A glutamate on a helix of Ala-tRNA(Pro) deacylase from Burkholderiaceae, with a loop tryptophan nearby, marks the site approached here by an antibody Fv. Every structure and outcome below comes from computational prediction rather than measurement, so real binding may differ.

Target: MLNTADLLDLLNTCGDPIELRTHRAVLSVDEFHALESGLVGAICKNLLIRDRNGLYLLVVPASKSVDLKALARHLESSRLSFADAVQLEAKLGTWSGALSPLALANDTEEEIALVIDTALQAEERVLFHPLDNAVTVSLTRRTLEAFCQRVGHAIRWVDVPAREP

Starting antibody: VH: QITLKESGPTLVKPTQTLTLTCTVSGFSVSDTYVHWIRQPPGKALEWLGVIMVAGKELYNAAFMSRLTITKDNSKNQVVLTMNNMDPVDTATYYCARNGDGPNSLLYWGQGTLVTVSS VL: DIQMTQSPSSLSASVGDRVTITCKASQDIENLLAWYQQKPGKAPKLLIYDADILETGVPDRFSGSGYGTDFTFTISSLQPEDIATYFCQQNLGEPATFGQGTKLEIK

HC and LC denote the antibody's heavy and light chains, each numbered sequentially, and residues without a chain label belong to the target. At the start, the glutamate, E89, accepts hydrogen bonds from HC Y33 and the CDR-H2 backbone. Side chains of that loop rest on W95, while CDR-L1 meets K45, S65 and F82. Each design is built on, and compared with, the best so far, called the template.

HC V53->R changes a CDR-H2 residue whose backbone hydrogen-bonds to E89. Predicted binding is greatly reduced, and the starting antibody remains the template. The variant cannot be placed reliably, so contacts offer no explanation. Arginine might seem a natural partner for glutamate, but the original bond uses the main chain, and a long side chain may simply not fit.

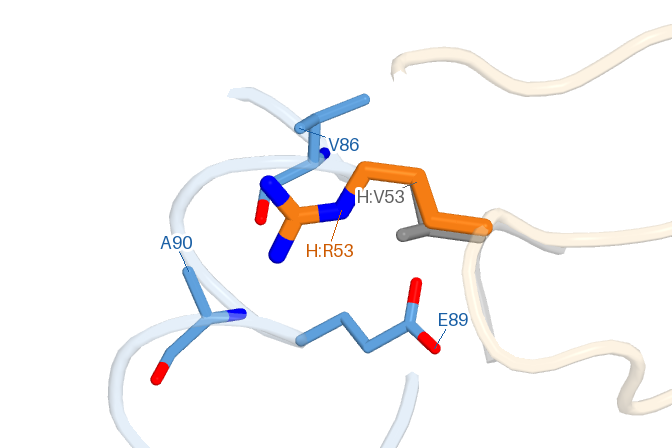
HC V53->R is overlaid on the template's pose near V86, E89 and A90, with the old side chain gray, the new one orange and target residues blue. Here and below, any dashes link polar atoms that lie close in one sampled model; a bond that most other predictions lack is treated as absent in the text.

Next door, HC M52->K replaces a methionine lying against E89 and W95. The change is predicted to be very damaging, and no dependable arrangement emerges. Lysine has a similar reach, but its charged tip may be costly to bury where methionine sits comfortably.

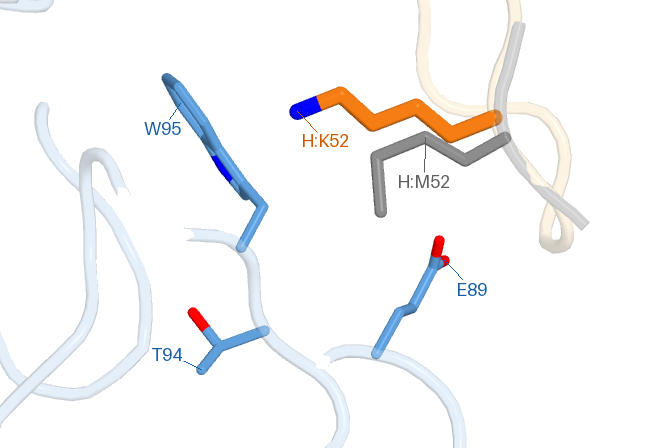
HC M52->K is shown with E89, T94 and W95.

In CDR-L1, LC N31->I alters an asparagine that only grazes F82. The modelled interaction gets much stronger, and this design becomes the template. The isoleucine settles against F82, and neighbouring LC E30 gains a hydrogen bond to the V66 backbone. A branched hydrocarbon probably covers the aromatic ring better than a polar amide does.

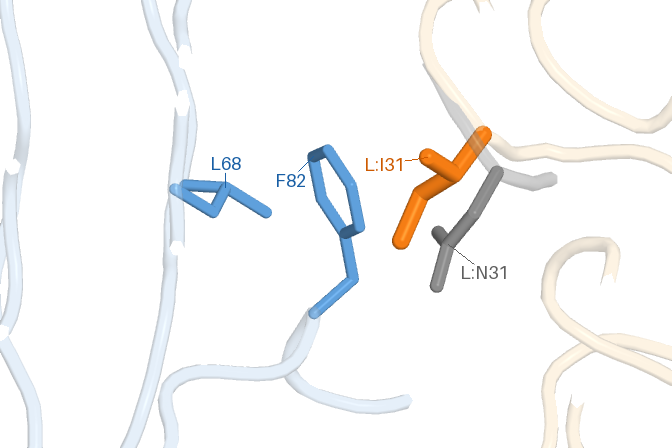
LC N31->I is shown beside L68 and F82.

HC Y33->R exchanges a CDR-H1 tyrosine that lies along A85, V86 and E89, hydrogen-bonding to E89 and the A85 backbone. Predicted binding is sharply reduced, so the tyrosine stays. The variant's position is uncertain, but a flexible arginine presumably cannot reproduce a flat ring that covers the helix while presenting a hydroxyl.

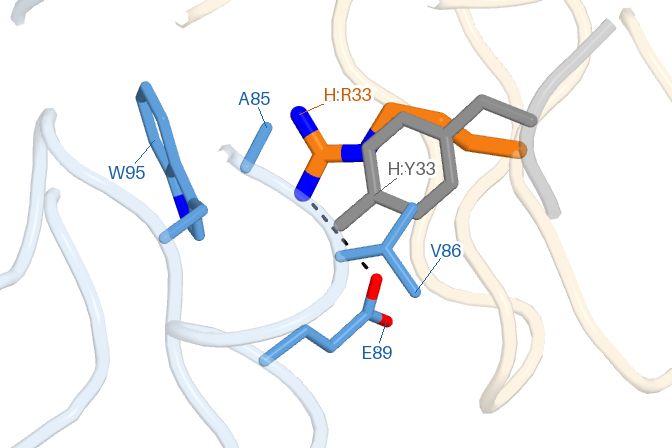
HC Y33->R appears with A85, V86, E89 and W95.

HC G101->Q adds a side chain in CDR-H3, where glycine makes only glancing contact with D84. The modelled interaction gets much weaker. The glutamine does hydrogen-bond to R50, but HC M52 loses its packing against E89. The loop may need glycine's small size or backbone freedom, and a new bond need not repay a disturbance elsewhere.

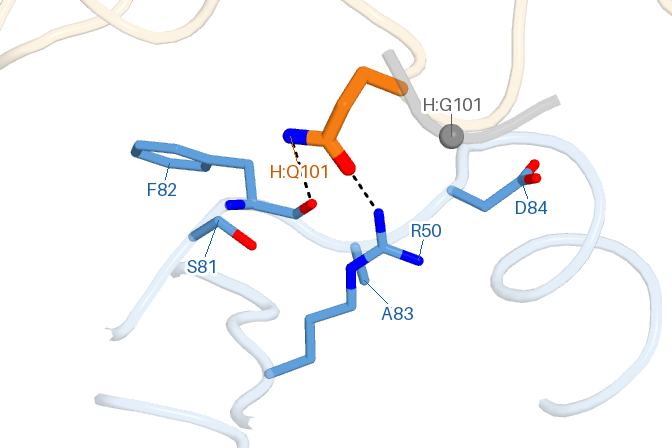
HC G101->Q is drawn among R50, F82 and D84.

LC E30->S shortens a CDR-L1 glutamate that forms a salt bridge with K45, hydrogen-bonds to the V66 backbone and leans on F82. This is predicted to be highly damaging, and the template is kept. Serine retains only a faint touch on F82, suggesting that it is too short to reach these partners.

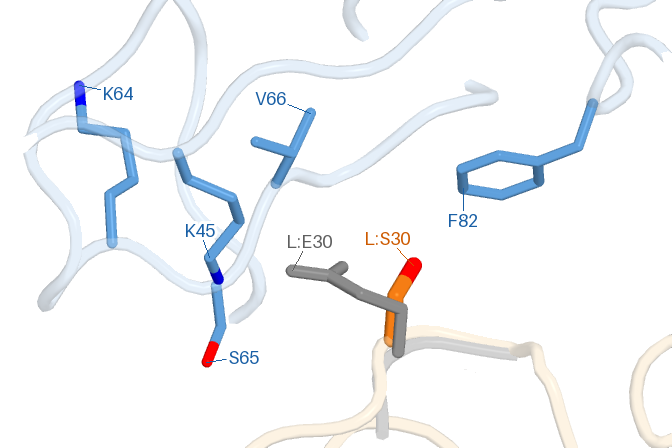
LC E30->S is shown with K45, V66 and F82.

HC G101->W + LC D52->E changes both the glycine near D84 and a CDR-L2 aspartate that brushes R79. Predicted binding is greatly reduced, with no trustworthy placement of the antibody. Crowding by tryptophan would agree with the glutamine result, although the two changes cannot be judged separately.

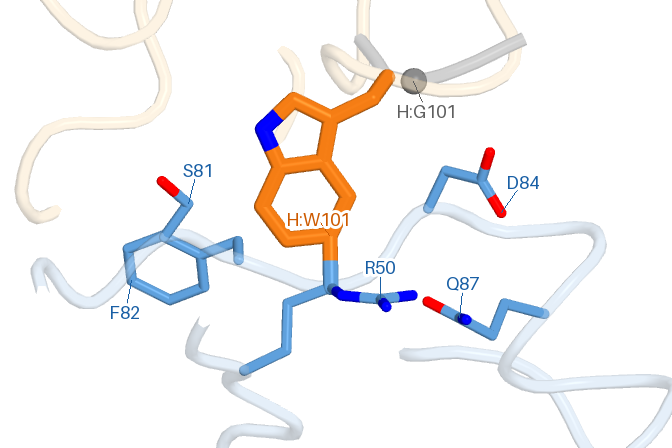
HC G101->W is pictured near R50, F82, D84 and Q87.

LC A96->Y enlarges a CDR-L3 alanine that has no consistent contact with the target. Predicted binding is improved, and the change joins LC N31->I in the template. The tyrosine itself only skims the target's S96. Elsewhere, LC E30 now nestles against K45 and L47, and the LC D1 backbone hydrogen-bonds to E31. The benefit may therefore be indirect, with the ring adjusting how the light chain sits.

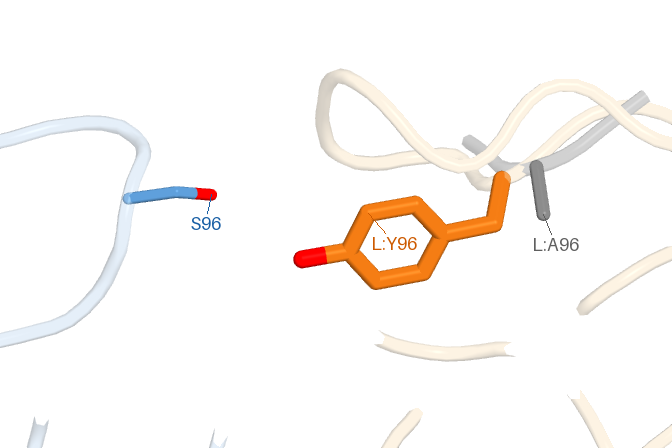
LC A96->Y is shown beside the target's S96.

LC D28->G + LC I31->F acts on CDR-L1, where the aspartate now forms a salt bridge with K45 and rests on S65, and the isoleucine covers F82. The modelled interaction gets far weaker, and the complex is too uncertain to inspect. Glycine removes a charge and may loosen the loop, while phenylalanine may be too bulky, so either could be responsible.

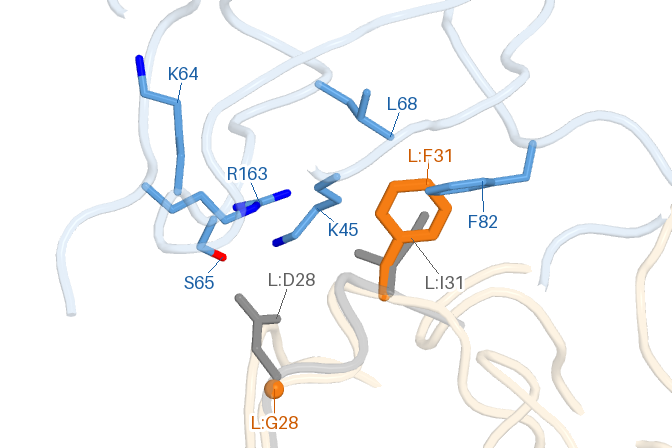
LC D28->G + LC I31->F is overlaid on the template's pose near K45, S65 and F82.

HC T32->I + LC Q27->L makes two polar residues hydrophobic. The CDR-H1 threonine lightly touches V86, as the CDR-L1 glutamine does the target's L27 and S28. Predicted binding is essentially unchanged, and the template stays as it is. The isoleucine finds no steady partner, the leucine just reaches S28, and the LC D1 bond to E31 disappears. Hydrophobic groups probably gain little when they have so little surface to cover.

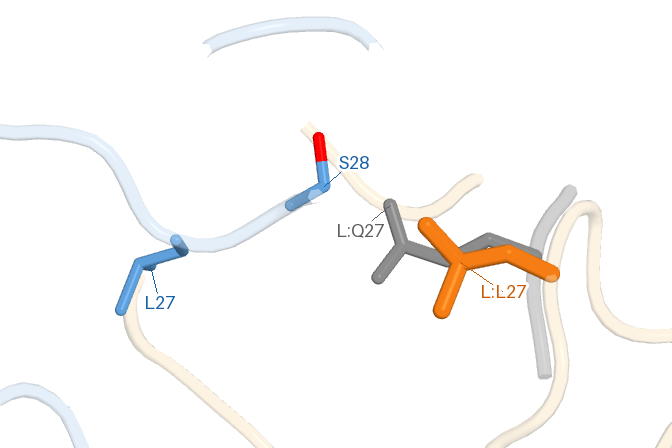
LC Q27->L appears with the target's L27 and S28.

HC M52->S + HC K56->V shortens two CDR-H2 residues that lie against W95, the methionine also contacting E89. Together they are predicted to be very damaging. Serine hydrogen-bonds to E89, valine still meets W95, and LC I53 gains contact with R79, while the LC D1 bond to E31 is lost. Less complete coverage of the tryptophan is a plausible cause, but this design cannot apportion it.

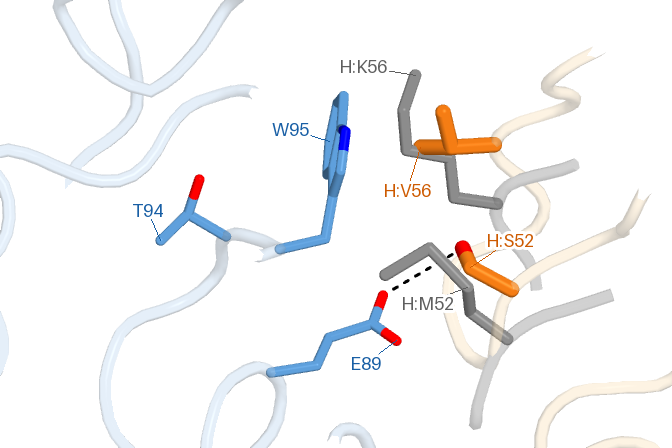
HC M52->S + HC K56->V is drawn with E89, T94 and W95.

LC D28->N keeps the shape but removes the charge of the aspartate that pairs with K45 and rests on S65. Predicted binding is reduced, and the aspartate is retained. Asparagine hardly reaches either partner, LC E30 comes away from L47 and F82, and LC D1 loses its bond to E31. In this template, the salt bridge seems to help hold CDR-L1 in place.

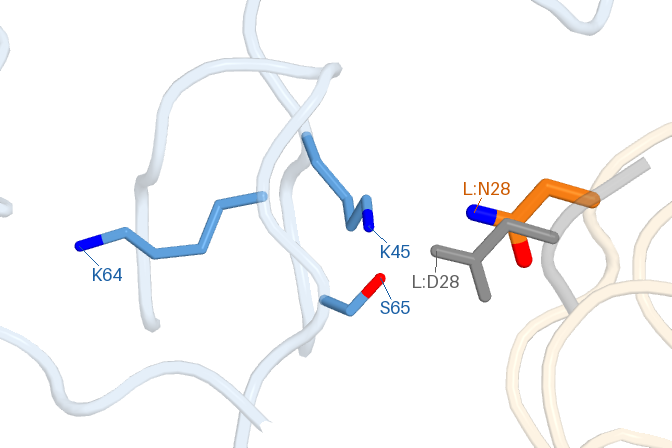
LC D28->N is shown near K45, K64 and S65.

HC K56->V, now on its own, replaces the lysine lying against W95. The modelled interaction gets much weaker, with no reliable geometry to examine. This change could thus account for the earlier paired result. Lysine's long chain and positive charge both suit an aromatic face, which may be why valine is a poor substitute even when it reaches the ring.

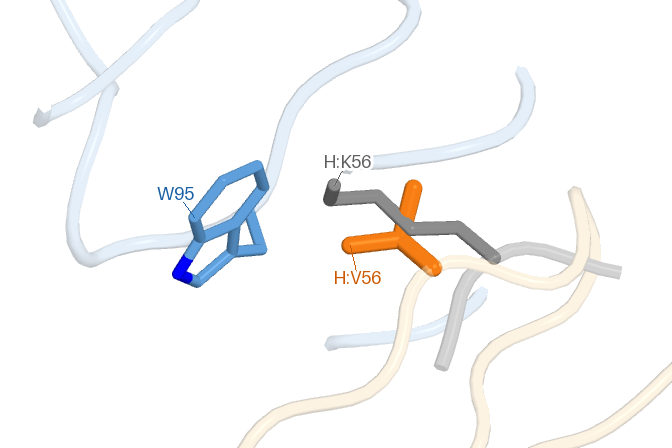
HC K56->V is pictured beside W95.

HC M52->W puts a large ring in place of the methionine touching E89 and W95. Predicted binding is severely reduced, and the antibody finds no well-defined position. Taken with lysine and, less conclusively, serine, this suggests a space suited to a flexible, uncharged side chain of moderate size.

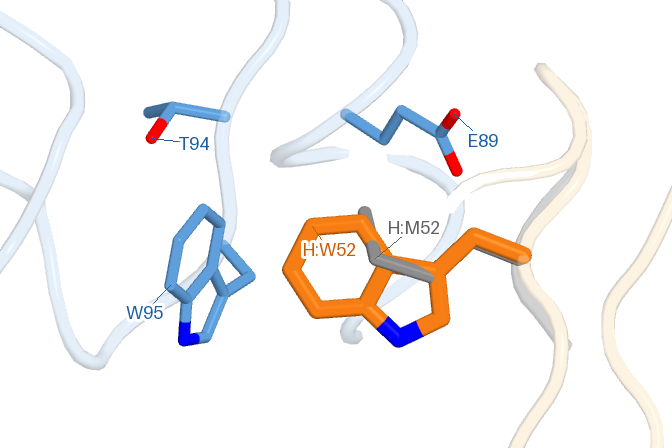
HC M52->W is overlaid on the template's pose with E89, T94 and W95.

HC Y33->K returns to the tyrosine that covers A85, V86 and E89 and bonds to that helix. The change is predicted to be strongly damaging. As with arginine, no credible complex results. A positive charge near E89 apparently cannot replace the ring's combination of packing and hydrogen bonding.

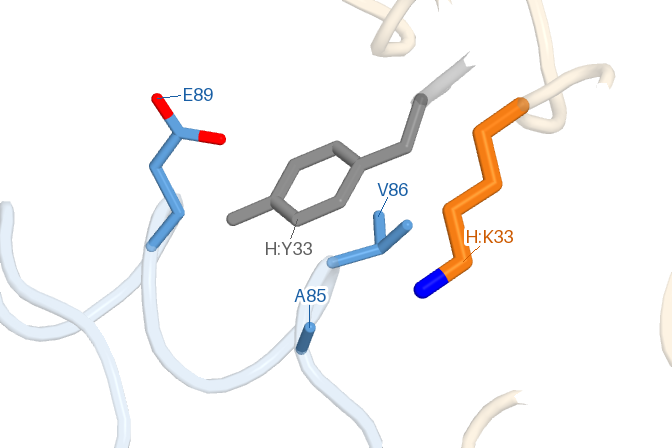
HC Y33->K is shown with A85, V86 and E89.

HC P102->E + LC E30->Y changes a CDR-H3 proline resting on F82, along with the glutamate that contacts K45, L47 and F82, pairs with the K45 charge and bonds to the V66 backbone. The pair is predicted to be advantageous, and both enter the template. The tyrosine hydrogen-bonds to K45 and lies against L47 and F82, whereas HC E102 only brushes D84. The HC G101 backbone gains a bond to R50, and HC N103 meets D84 and bonds to the A85 backbone. Lost are the LC D28 salt bridge, the LC D1 bond to E31 and HC V53's contact with V86. Tyrosine may supply the reach that serine lacks, and removing proline may let CDR-H3 settle, but neither change can be credited alone.

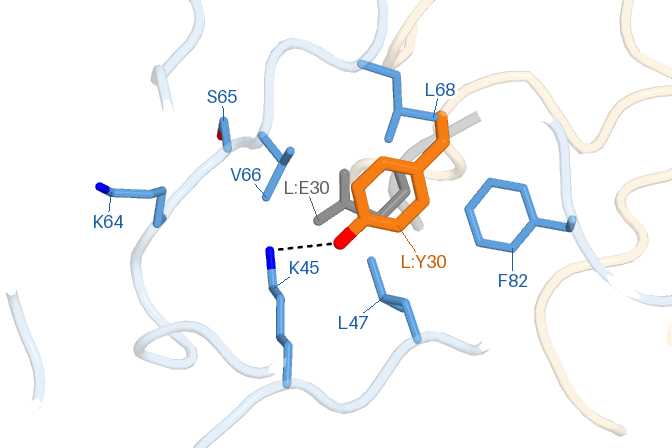
LC E30->Y is drawn among K45, L47, V66 and F82.

The best design overall is therefore HC P102->E + LC E30->Y + LC N31->I + LC A96->Y. Its predicted binding is greatly improved over the start, and its interface is modelled with confidence.

Final antibody: VH: QITLKESGPTLVKPTQTLTLTCTVSGFSVSDTYVHWIRQPPGKALEWLGVIMVAGKELYNAAFMSRLTITKDNSKNQVVLTMNNMDPVDTATYYCARNGDGENSLLYWGQGTLVTVSS VL: DIQMTQSPSSLSASVGDRVTITCKASQDIYILLAWYQQKPGKAPKLLIYDADILETGVPDRFSGSGYGTDFTFTISSLQPEDIATYFCQQNLGEPYTFGQGTKLEIK

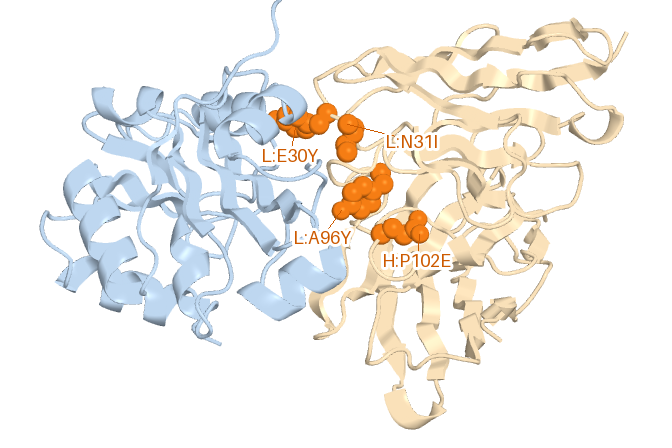
The whole final complex is shown with the target pale blue, the antibody pale orange and the side chains that differ from the start as orange spheres.

Around E89 and W95, the predictions favor keeping the original heavy-chain arrangement: tyrosine at HC 33 against the helix, methionine at HC 52 and lysine at HC 56 against the tryptophan, and valine at HC 53 with its backbone bonded to E89. In CDR-H3 they favor glycine at HC 101 and accept glutamate at HC 102, at least alongside LC Y30.

Around F82 and K45, they favor a branched hydrophobic residue at LC 31 and a side chain at LC 30 long enough both to pack and to bond with K45. Tyrosine at LC 96 seems to help indirectly, and aspartate is preferred to asparagine at LC 28, although its salt bridge is absent from the best design. They argue against chasing E89 with new positive charges, enlarging HC 52 or HC 101, and trimming the side chains that cover W95 or reach K45.